# Side-chain changes in a minibinder against a Bacillota phosphatase

An exposed phenylalanine on a loop marks this site on the low molecular weight protein-tyrosine-phosphatase from Bacillota. Around it lie other aromatic rings, several charged side chains and the face of a helix. The binder is a helical protein of 74 residues. All structures here are computed models, and all binding outcomes are predictions drawn from them rather than measurements.

Target sequence: MNVLFVCTGNTCRSPMAQYFFNKIVEEKGLPHEALSVGLFAFDGDPASENAVIAMQEEGIDLSPHKATRIFAEITQQADLILTMGKGHKEALLQLYPELENKVYTLKEYVGEEGDVADPFGGDIEVYRQTAQELKELIQKLIARLEKEGAENGEDSHRG

Starting binder: MRKLTLKEKIKFIKIIAEIFGDHFGKLMENEEFRKAFLEMMEEVMKADTSEDLKKIMEKYRDVFARIYREIYRR

Predicted starting complex, target first:
């Protein structure tokens, strides 16, 4: 399954989600991969310094990340599109209304309410809290994908 | 071809603001961001069709992204 995470700038929330997801699915040997984009991204921008620091504390090197602005082909390749907030979801559907059946907020997809808050303007502690929240949400996401694979008779849990 | 209603134009403006979430109020305190957002609102009010709204979103995407990036760098 190809998963696409979406936020505003693709320099914090969505790359954190991508890197948590890809690390866990690789460790578990699951047949999934994530990419991330931003609605208002500049191609090639690095992840924010505080995001890199917070993720390094989680054992993940975010420094190779380069921001990508959303484009039509990447949305078509995605099997599931998960936005950080309701505003991102609504804007995406304004641009690409045909995506209605595969776009959710991350929180609603895992059965929670609200948005993943933007750490913008915050200090390193705000970024650490965002990283921790995303780690927990991604664990729930992967648990859901494992359950759906088991119900379909897929044997994808081996590393 | 159908003309946009006032309600549809207001909804579009709200969608753009919601991309920034809880930070929108603080961003509007920034003079450059406020000016760009108000200019976008004026263009939306003059728009005739949903295709015009899509063009306005594309036009202002780079402006908002640049200002957001500059503020975010802190």

Each design is made from, and compared with, the current lead, initially the starting binder. Changes always refer to binder residues.

## 1. p.His23Asn + p.Lys54Val

His23, in helix 2, rests against target Asp118 and Phe120 and hydrogen-bonds to the Asp118 backbone. Lys54, in helix 4, only grazes target Leu95.

Predicted binding is essentially unchanged, and the current lead stays. Asn23 loses the hydrogen bond and makes only faint contact, while Val54 remains marginal. The histidine's interactions seem to contribute little at this stage.

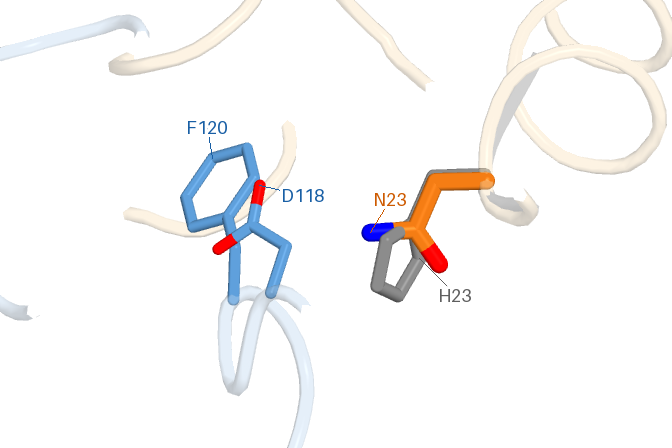
Close-up of p.His23Asn with target Asp118 and Phe120, showing the old side chain in gray, the new one in orange and target residues in blue. Throughout, dashed lines are the polar contacts of just the one model drawn; only those that persist from model to model count as bonds in the text.

## 2. p.Glu18Asp

Glu18, in helix 1, sits close to the like charge of target Glu90.

Predicted affinity stays about the same, so the change is set aside. The shorter Asp18 withdraws from Glu90 and brushes target Gly87, and binder Met57 gains contact with target Ala91. Any repulsion relieved is probably minor.

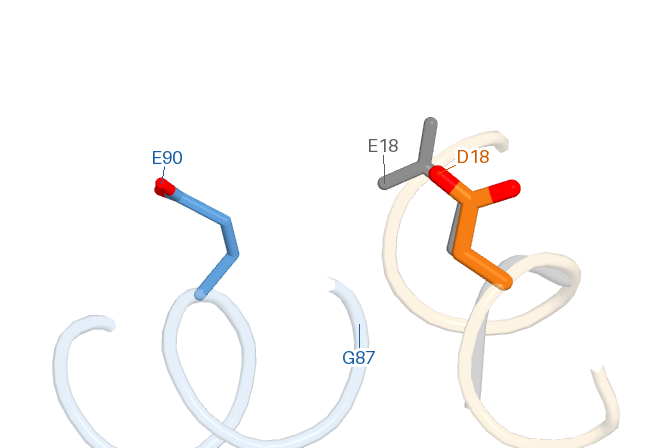
p.Glu18Asp with target Gly87 and Glu90.

## 3. p.Phe20Asn + p.Lys54Leu + p.Tyr72Trp

Phe20, in helix 1, lies against target Thr8 and Phe40. Lys54 skims target Leu95, and Tyr72, in the C-terminal loop, meets target Ser48 and Phe120.

The combination is predicted to weaken binding and is dropped. No reliable binding arrangement emerges. A small polar amide may be a poor substitute for the ring beside Phe40, or tryptophan may crowd position 72, but the effects cannot be separated.

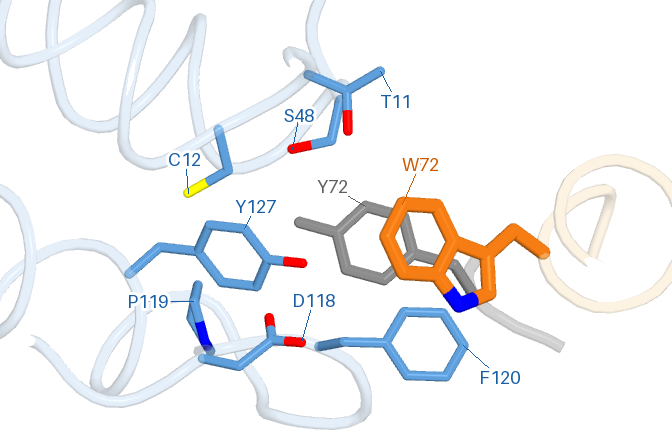
p.Tyr72Trp with target residues including Ser48, Asp118 and Phe120.

## 4. p.Tyr72Phe

This change removes the hydroxyl from Tyr72, the binder ring touching target Ser48 and Phe120.

It is expected to enhance affinity, and the design becomes the current lead. Phe72 leaves Ser48 and lies against target Phe120 and Gly121. The ring may settle better on this loop in its new position, and the hydroxyl appears dispensable.

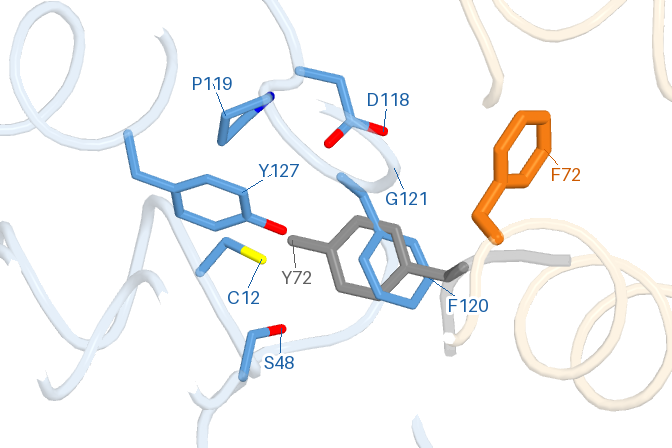
p.Tyr72Phe with target residues including Ser48, Phe120 and Gly121.

## 5. p.Ile15Gly + p.Arg69Lys

Ile15, in helix 1, contacts target Glu90 and Ala91. Binder Arg69, in helix 4, lies along target Phe42 and forms a salt bridge with target Asp45.

Predicted affinity increases, and both changes are carried forward. Lys69 preserves the arginine's interactions, while Gly15 scarcely reaches target Gly87 and Glu90. Binder Phe12 gains target Ala91 and Leu95, and binder Glu8 gains target Gln94. Binder Ile19, Phe20 and His23 lose their packing with target Ala91, Thr8 and Asp118, respectively. Removing bulk may let helix 1 reseat, although neither change is isolated.

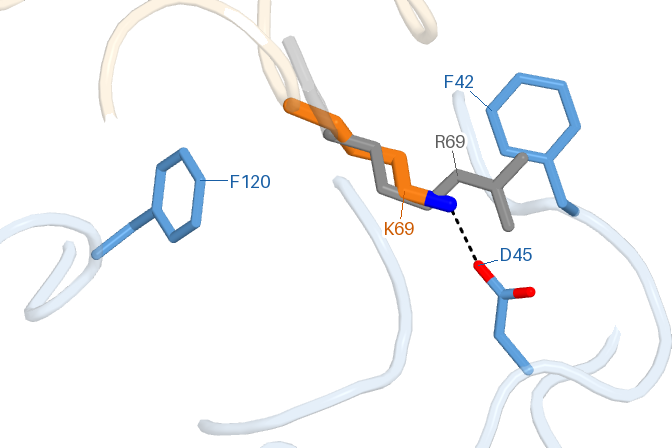
p.Arg69Lys with target Phe42, Asp45 and Phe120.

## 6. p.Arg61Lys

Arg61, in helix 4, hydrogen-bonds to the backbone of target Leu39 and contacts target Phe40 and Arg69, despite sharing the latter's charge.

Predicted binding is much weaker, and the current lead stands. Lys61 keeps the packing but loses the hydrogen bond, while binder His23 regains target Asp118. A positive charge beside target Arg69 is probably costly without a compensating interaction.

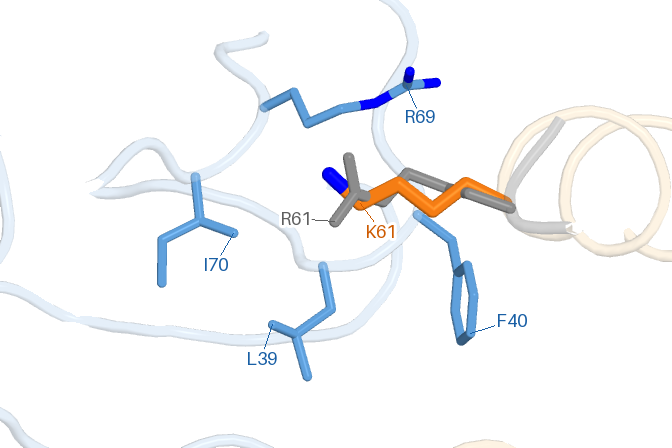
p.Arg61Lys with target Leu39, Phe40, Arg69 and Ile70.

## 7. p.Glu58Asp

Glu58, in helix 4, has no persistent contact with the target.

Shortening it is predicted to strengthen binding, giving a new current lead. Asp58 makes no lasting contact either, so the contacts do not explain the gain.

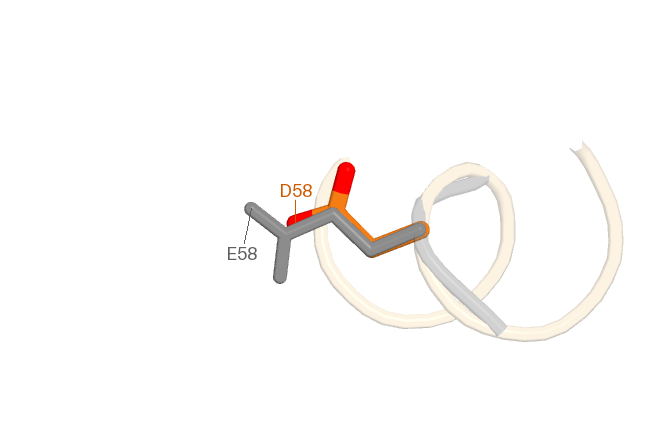
p.Glu58Asp, with no target residue near enough to be drawn.

## 8. p.Leu53Tyr

Leu53, in helix 4, rests against target Gln94.

Predicted affinity decreases sharply, and leucine is retained. Tyr53 still touches Gln94, but binder Glu8, Phe12 and Ile16 lose target Gln94, Ala91 and Phe40, respectively. Binder Ile19, Phe20 and His23 pick up target Leu39, Thr8 and Asp118. The larger ring may push helix 1 into a less favorable position.

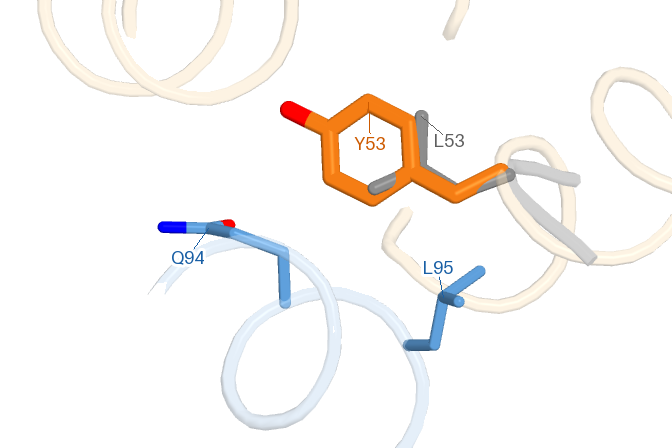
p.Leu53Tyr with target Gln94 and Leu95.

## 9. p.Lys54Met + p.Asp62Gln + p.Arg66Ala

All three positions lie in helix 4. Lys54 now contacts target Leu95 and Tyr96, Asp62 forms a salt bridge with target Arg69, and Arg66 grazes target Phe42.

The set is expected to reduce affinity greatly and is discarded. The complex cannot be modeled with confidence. Losing the acidic partner of target Arg69 may contribute, but the three charges are removed together.

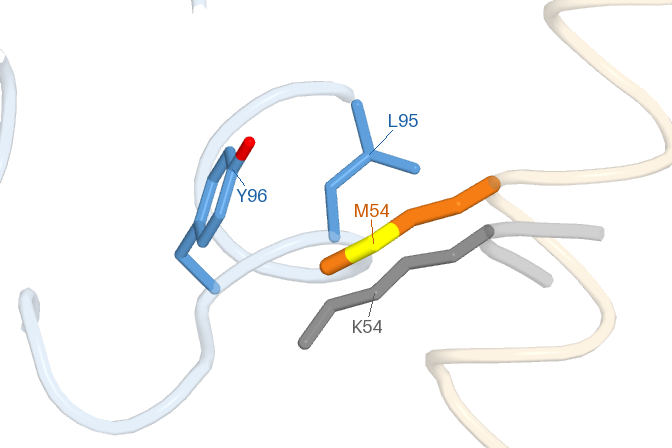
p.Lys54Met with target Leu95 and Tyr96.

## 10. p.Phe12Ser + p.Lys54Tyr + p.Met57Lys

Phe12, in helix 1, covers target Ala91, Gln94 and Leu95. In helix 4, Lys54 meets target Leu95 and Tyr96, and Met57 spans target Phe40 and Leu95.

Predicted binding is far weaker, leaving the current lead in place. The binder's placement becomes uncertain. Removing a ring and introducing a charge at position 57 plausibly spoils the nonpolar cover over Leu95, though no single change can be blamed.

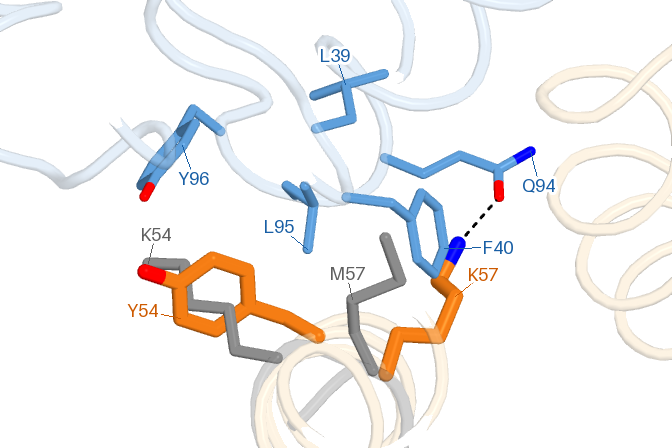
p.Lys54Tyr + p.Met57Lys with target residues including Phe40, Leu95 and Tyr96.

## 11. p.Gly15Leu

Gly15 makes only glancing contact with target Gly87 and Glu90.

Leucine is predicted to weaken binding severely, so glycine stays. No dependable model of the complex results. The starting binder accommodates isoleucine here, but the reseated helix may leave too little room for a bulky side chain.

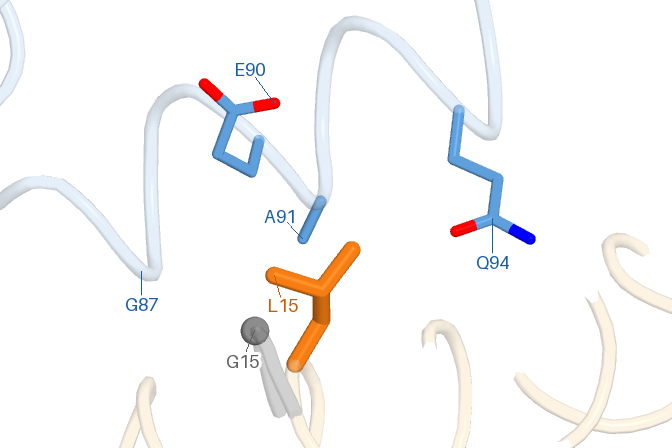
p.Gly15Leu with target Gly87, Glu90, Ala91 and Gln94.

## 12. p.Met57Leu + p.Arg61Phe

Met57 contacts target Phe40 and Leu95. Arg61 touches target Phe40 and Arg69 and hydrogen-bonds to the target's Leu39 backbone.

Predicted affinity is about level, and neither change is adopted. Leu57 keeps the methionine's partners, and Phe61 spreads across target Phe40, Ala41, Phe42 and Arg69. Binder Asp58 replaces Asp62 in the salt bridge to target Arg69. Binder Ser50 gains a hydrogen bond to the target's Gln94 backbone, and binder Ile19 reaches target Leu39. Unlike lysine, phenylalanine may offset the lost Leu39 hydrogen bond through broader packing and the absence of repulsion.

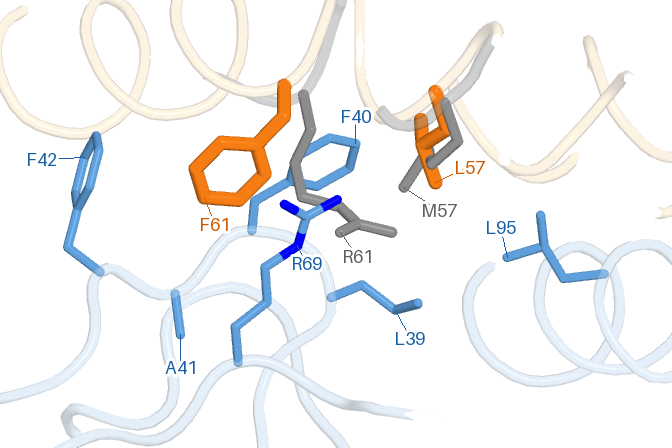
p.Met57Leu + p.Arg61Phe with target residues including Phe40, Phe42, Arg69 and Leu95.

## 13. p.Glu18Arg + p.Lys69Met

Glu18 lightly touches target Lys86 and Gly87. Lys69 lies along target Phe42 and pairs with target Asp45.

The pair is expected to reduce affinity and is not kept. Arg18 rests against Lys86 and Gly87 and gains a salt bridge to target Asp115, and binder Ser50 bonds to the target's Gln94 backbone. However, Met69 leaves Phe42 and Asp45 for target Phe120, and binder Phe72 loses target Gly121. The Asp45 bridge may be worth more than the new one, although the changes are not tested separately.

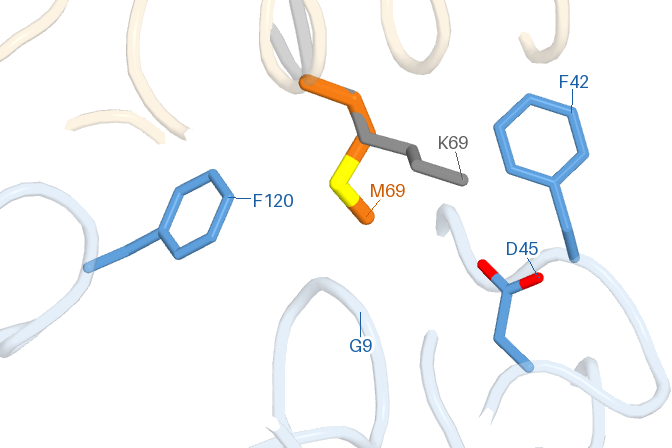
p.Lys69Met with target Gly9, Phe42, Asp45 and Phe120.

## 14. p.Glu8Asp + p.Ile19Val + p.Phe72Tyr

In helix 1, Glu8 touches target Gln94, and Ile19 sits among target Thr8, Phe40, Gly87 and His88. Phe72 contacts target Phe120 and Gly121.

Predicted binding is stronger, and all three changes enter the current lead. Val19 keeps the isoleucine's partners, adds target Leu39 and forms a backbone hydrogen bond to Thr8. Binder Phe20 and His23 regain target Thr8 and Asp118. Asp8 largely releases Gln94, while Tyr72 keeps the phenylalanine's contacts. The smaller valine may allow a closer fit, but the gain belongs to the set.

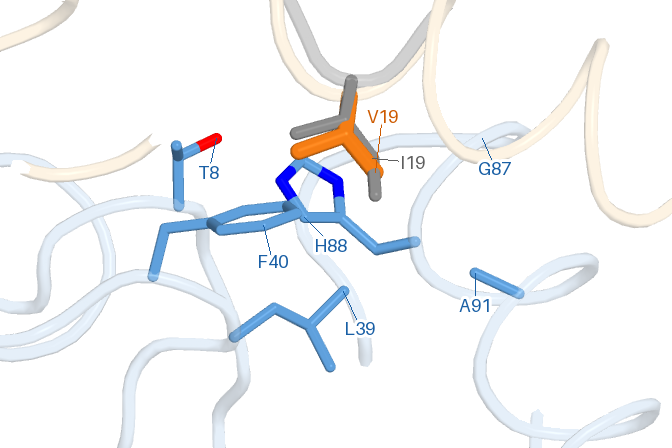
p.Ile19Val with target residues including Thr8, Leu39, Phe40 and His88.

## 15. p.Glu18Gly + p.Phe33Trp + p.Arg61Phe

Glu18 skims target Lys86 and Gly87, and Phe33, in helix 3, has no lasting target contact. Arg61 bonds to the target's Leu39 backbone and lies against target Phe40 and Arg69.

Predicted affinity increases, making this design the current lead. Phe61 again covers target Phe40, Ala41, Phe42 and Arg69, and binder Asp58 takes over the salt bridge from Asp62. Gly18 just brushes Gly87, Trp33 stays off the interface, and binder Lys11 gains target Gln94. An aromatic ring plausibly suits this aromatic loop, but design 12 also contains Phe61 and shows no predicted gain, so it cannot take sole credit.

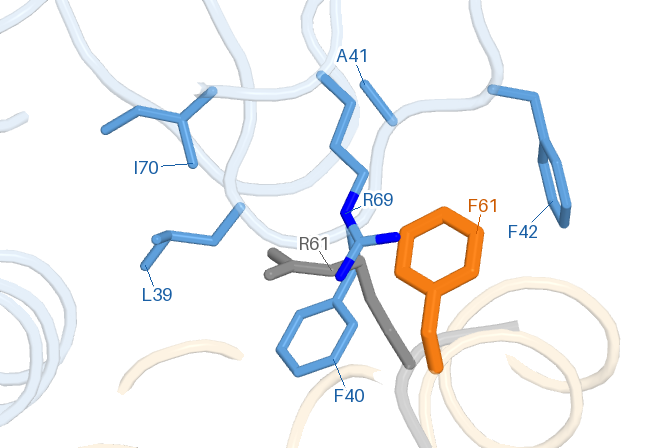
p.Arg61Phe with target residues including Phe40, Ala41, Phe42 and Arg69.

## 16. p.Arg2Lys + p.Lys54Leu + p.Tyr72Phe

Arg2, in the N-terminal loop, makes no sustained target contact. Lys54 meets target Leu95 and Tyr96, and Tyr72 meets target Phe120 and Gly121.

Predicted binding is comparable, so the current lead remains. Lys2 reaches target Pro97, Leu54 keeps the lysine's partners, and Phe72 stays against Phe120 while forming a backbone-to-backbone hydrogen bond with Gly121. Position 54 apparently needs no charge here, and either ring seems acceptable at position 72.

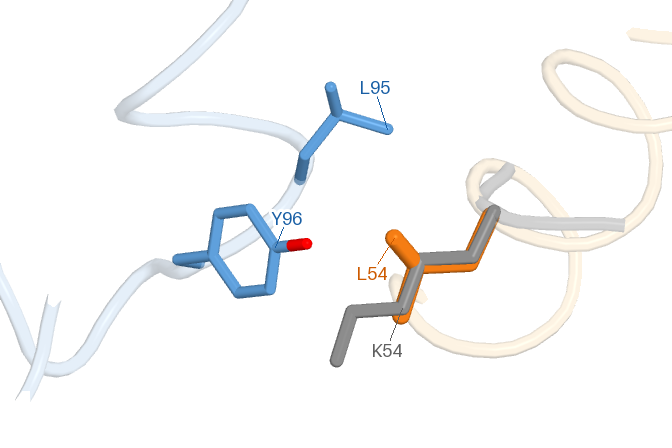
p.Lys54Leu with target Leu95 and Tyr96.

## 17. p.Lys9Arg + p.Lys11Arg

In helix 1, Lys9 has no regular target partner, and Lys11 touches target Gln94.

Predicted affinity hardly moves, and both lysines stay. Arg9 remains off the interface, while Arg11 shifts to target Glu90. These charge-preserving changes seem merely to exchange one peripheral contact for another.

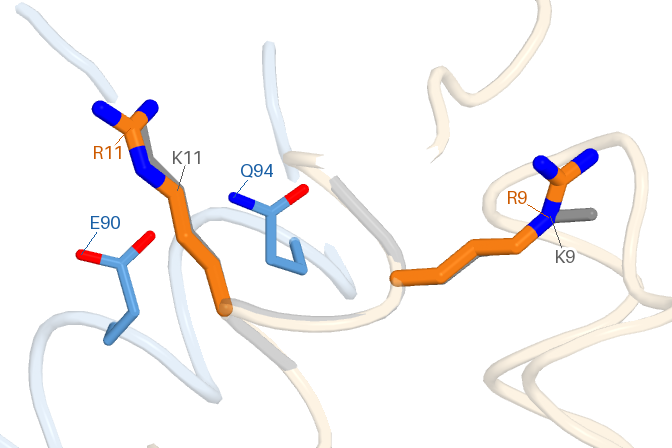
p.Lys9Arg + p.Lys11Arg with target Glu90 and Gln94.

## The resulting binder

Design 15 is the best overall, with a confidently modeled interface and much stronger predicted binding than the starting binder. It carries p.Glu8Asp + p.Ile15Gly + p.Glu18Gly + p.Ile19Val + p.Phe33Trp + p.Glu58Asp + p.Arg61Phe + p.Arg69Lys.

Final binder: MRKLTLKDKIKFIKGIAGVFGDHFGKLMENEEWRKAFLEMMEEVMKADTSEDLKKIMDKYFDVFARIYKEIYRR

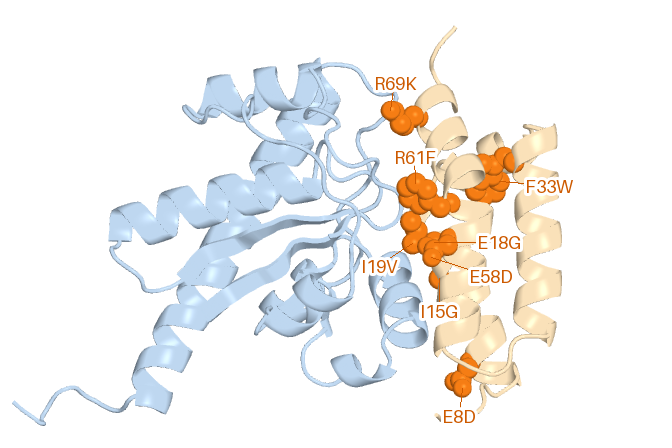
The whole final complex, with the target in pale blue, the binder in pale orange and side chains that differ from the start as orange spheres.

## What the target wants from a binder

The predictions favor a nonpolar enclosure around target Phe40, formed by binder Ile16, Val19, Phe20, Met57, Phe61, Phe64 and Ala65. On one side, binder Phe12, Leu53 and the chain of Lys54 cover the target surface from Ala91 to Tyr96. On the other, binder His23, Tyr68, Ile71 and a phenylalanine or tyrosine at position 72 meet target Phe120, with His23 and Tyr68 also hydrogen-bonding to target Asp118. Several of these positions are never varied, so their roles rest on modeled contacts alone.

The favored designs keep a positive side chain at binder position 69 for target Asp45, an acid at binder position 58 or 62 for target Arg69, and glycine at binder position 15. The predictions argue most clearly against leucine at 15, tyrosine at 53 and lysine at 61. With less certainty, because the changes come in groups, they also disfavor polar replacements for binder Phe12, Phe20 and Met57.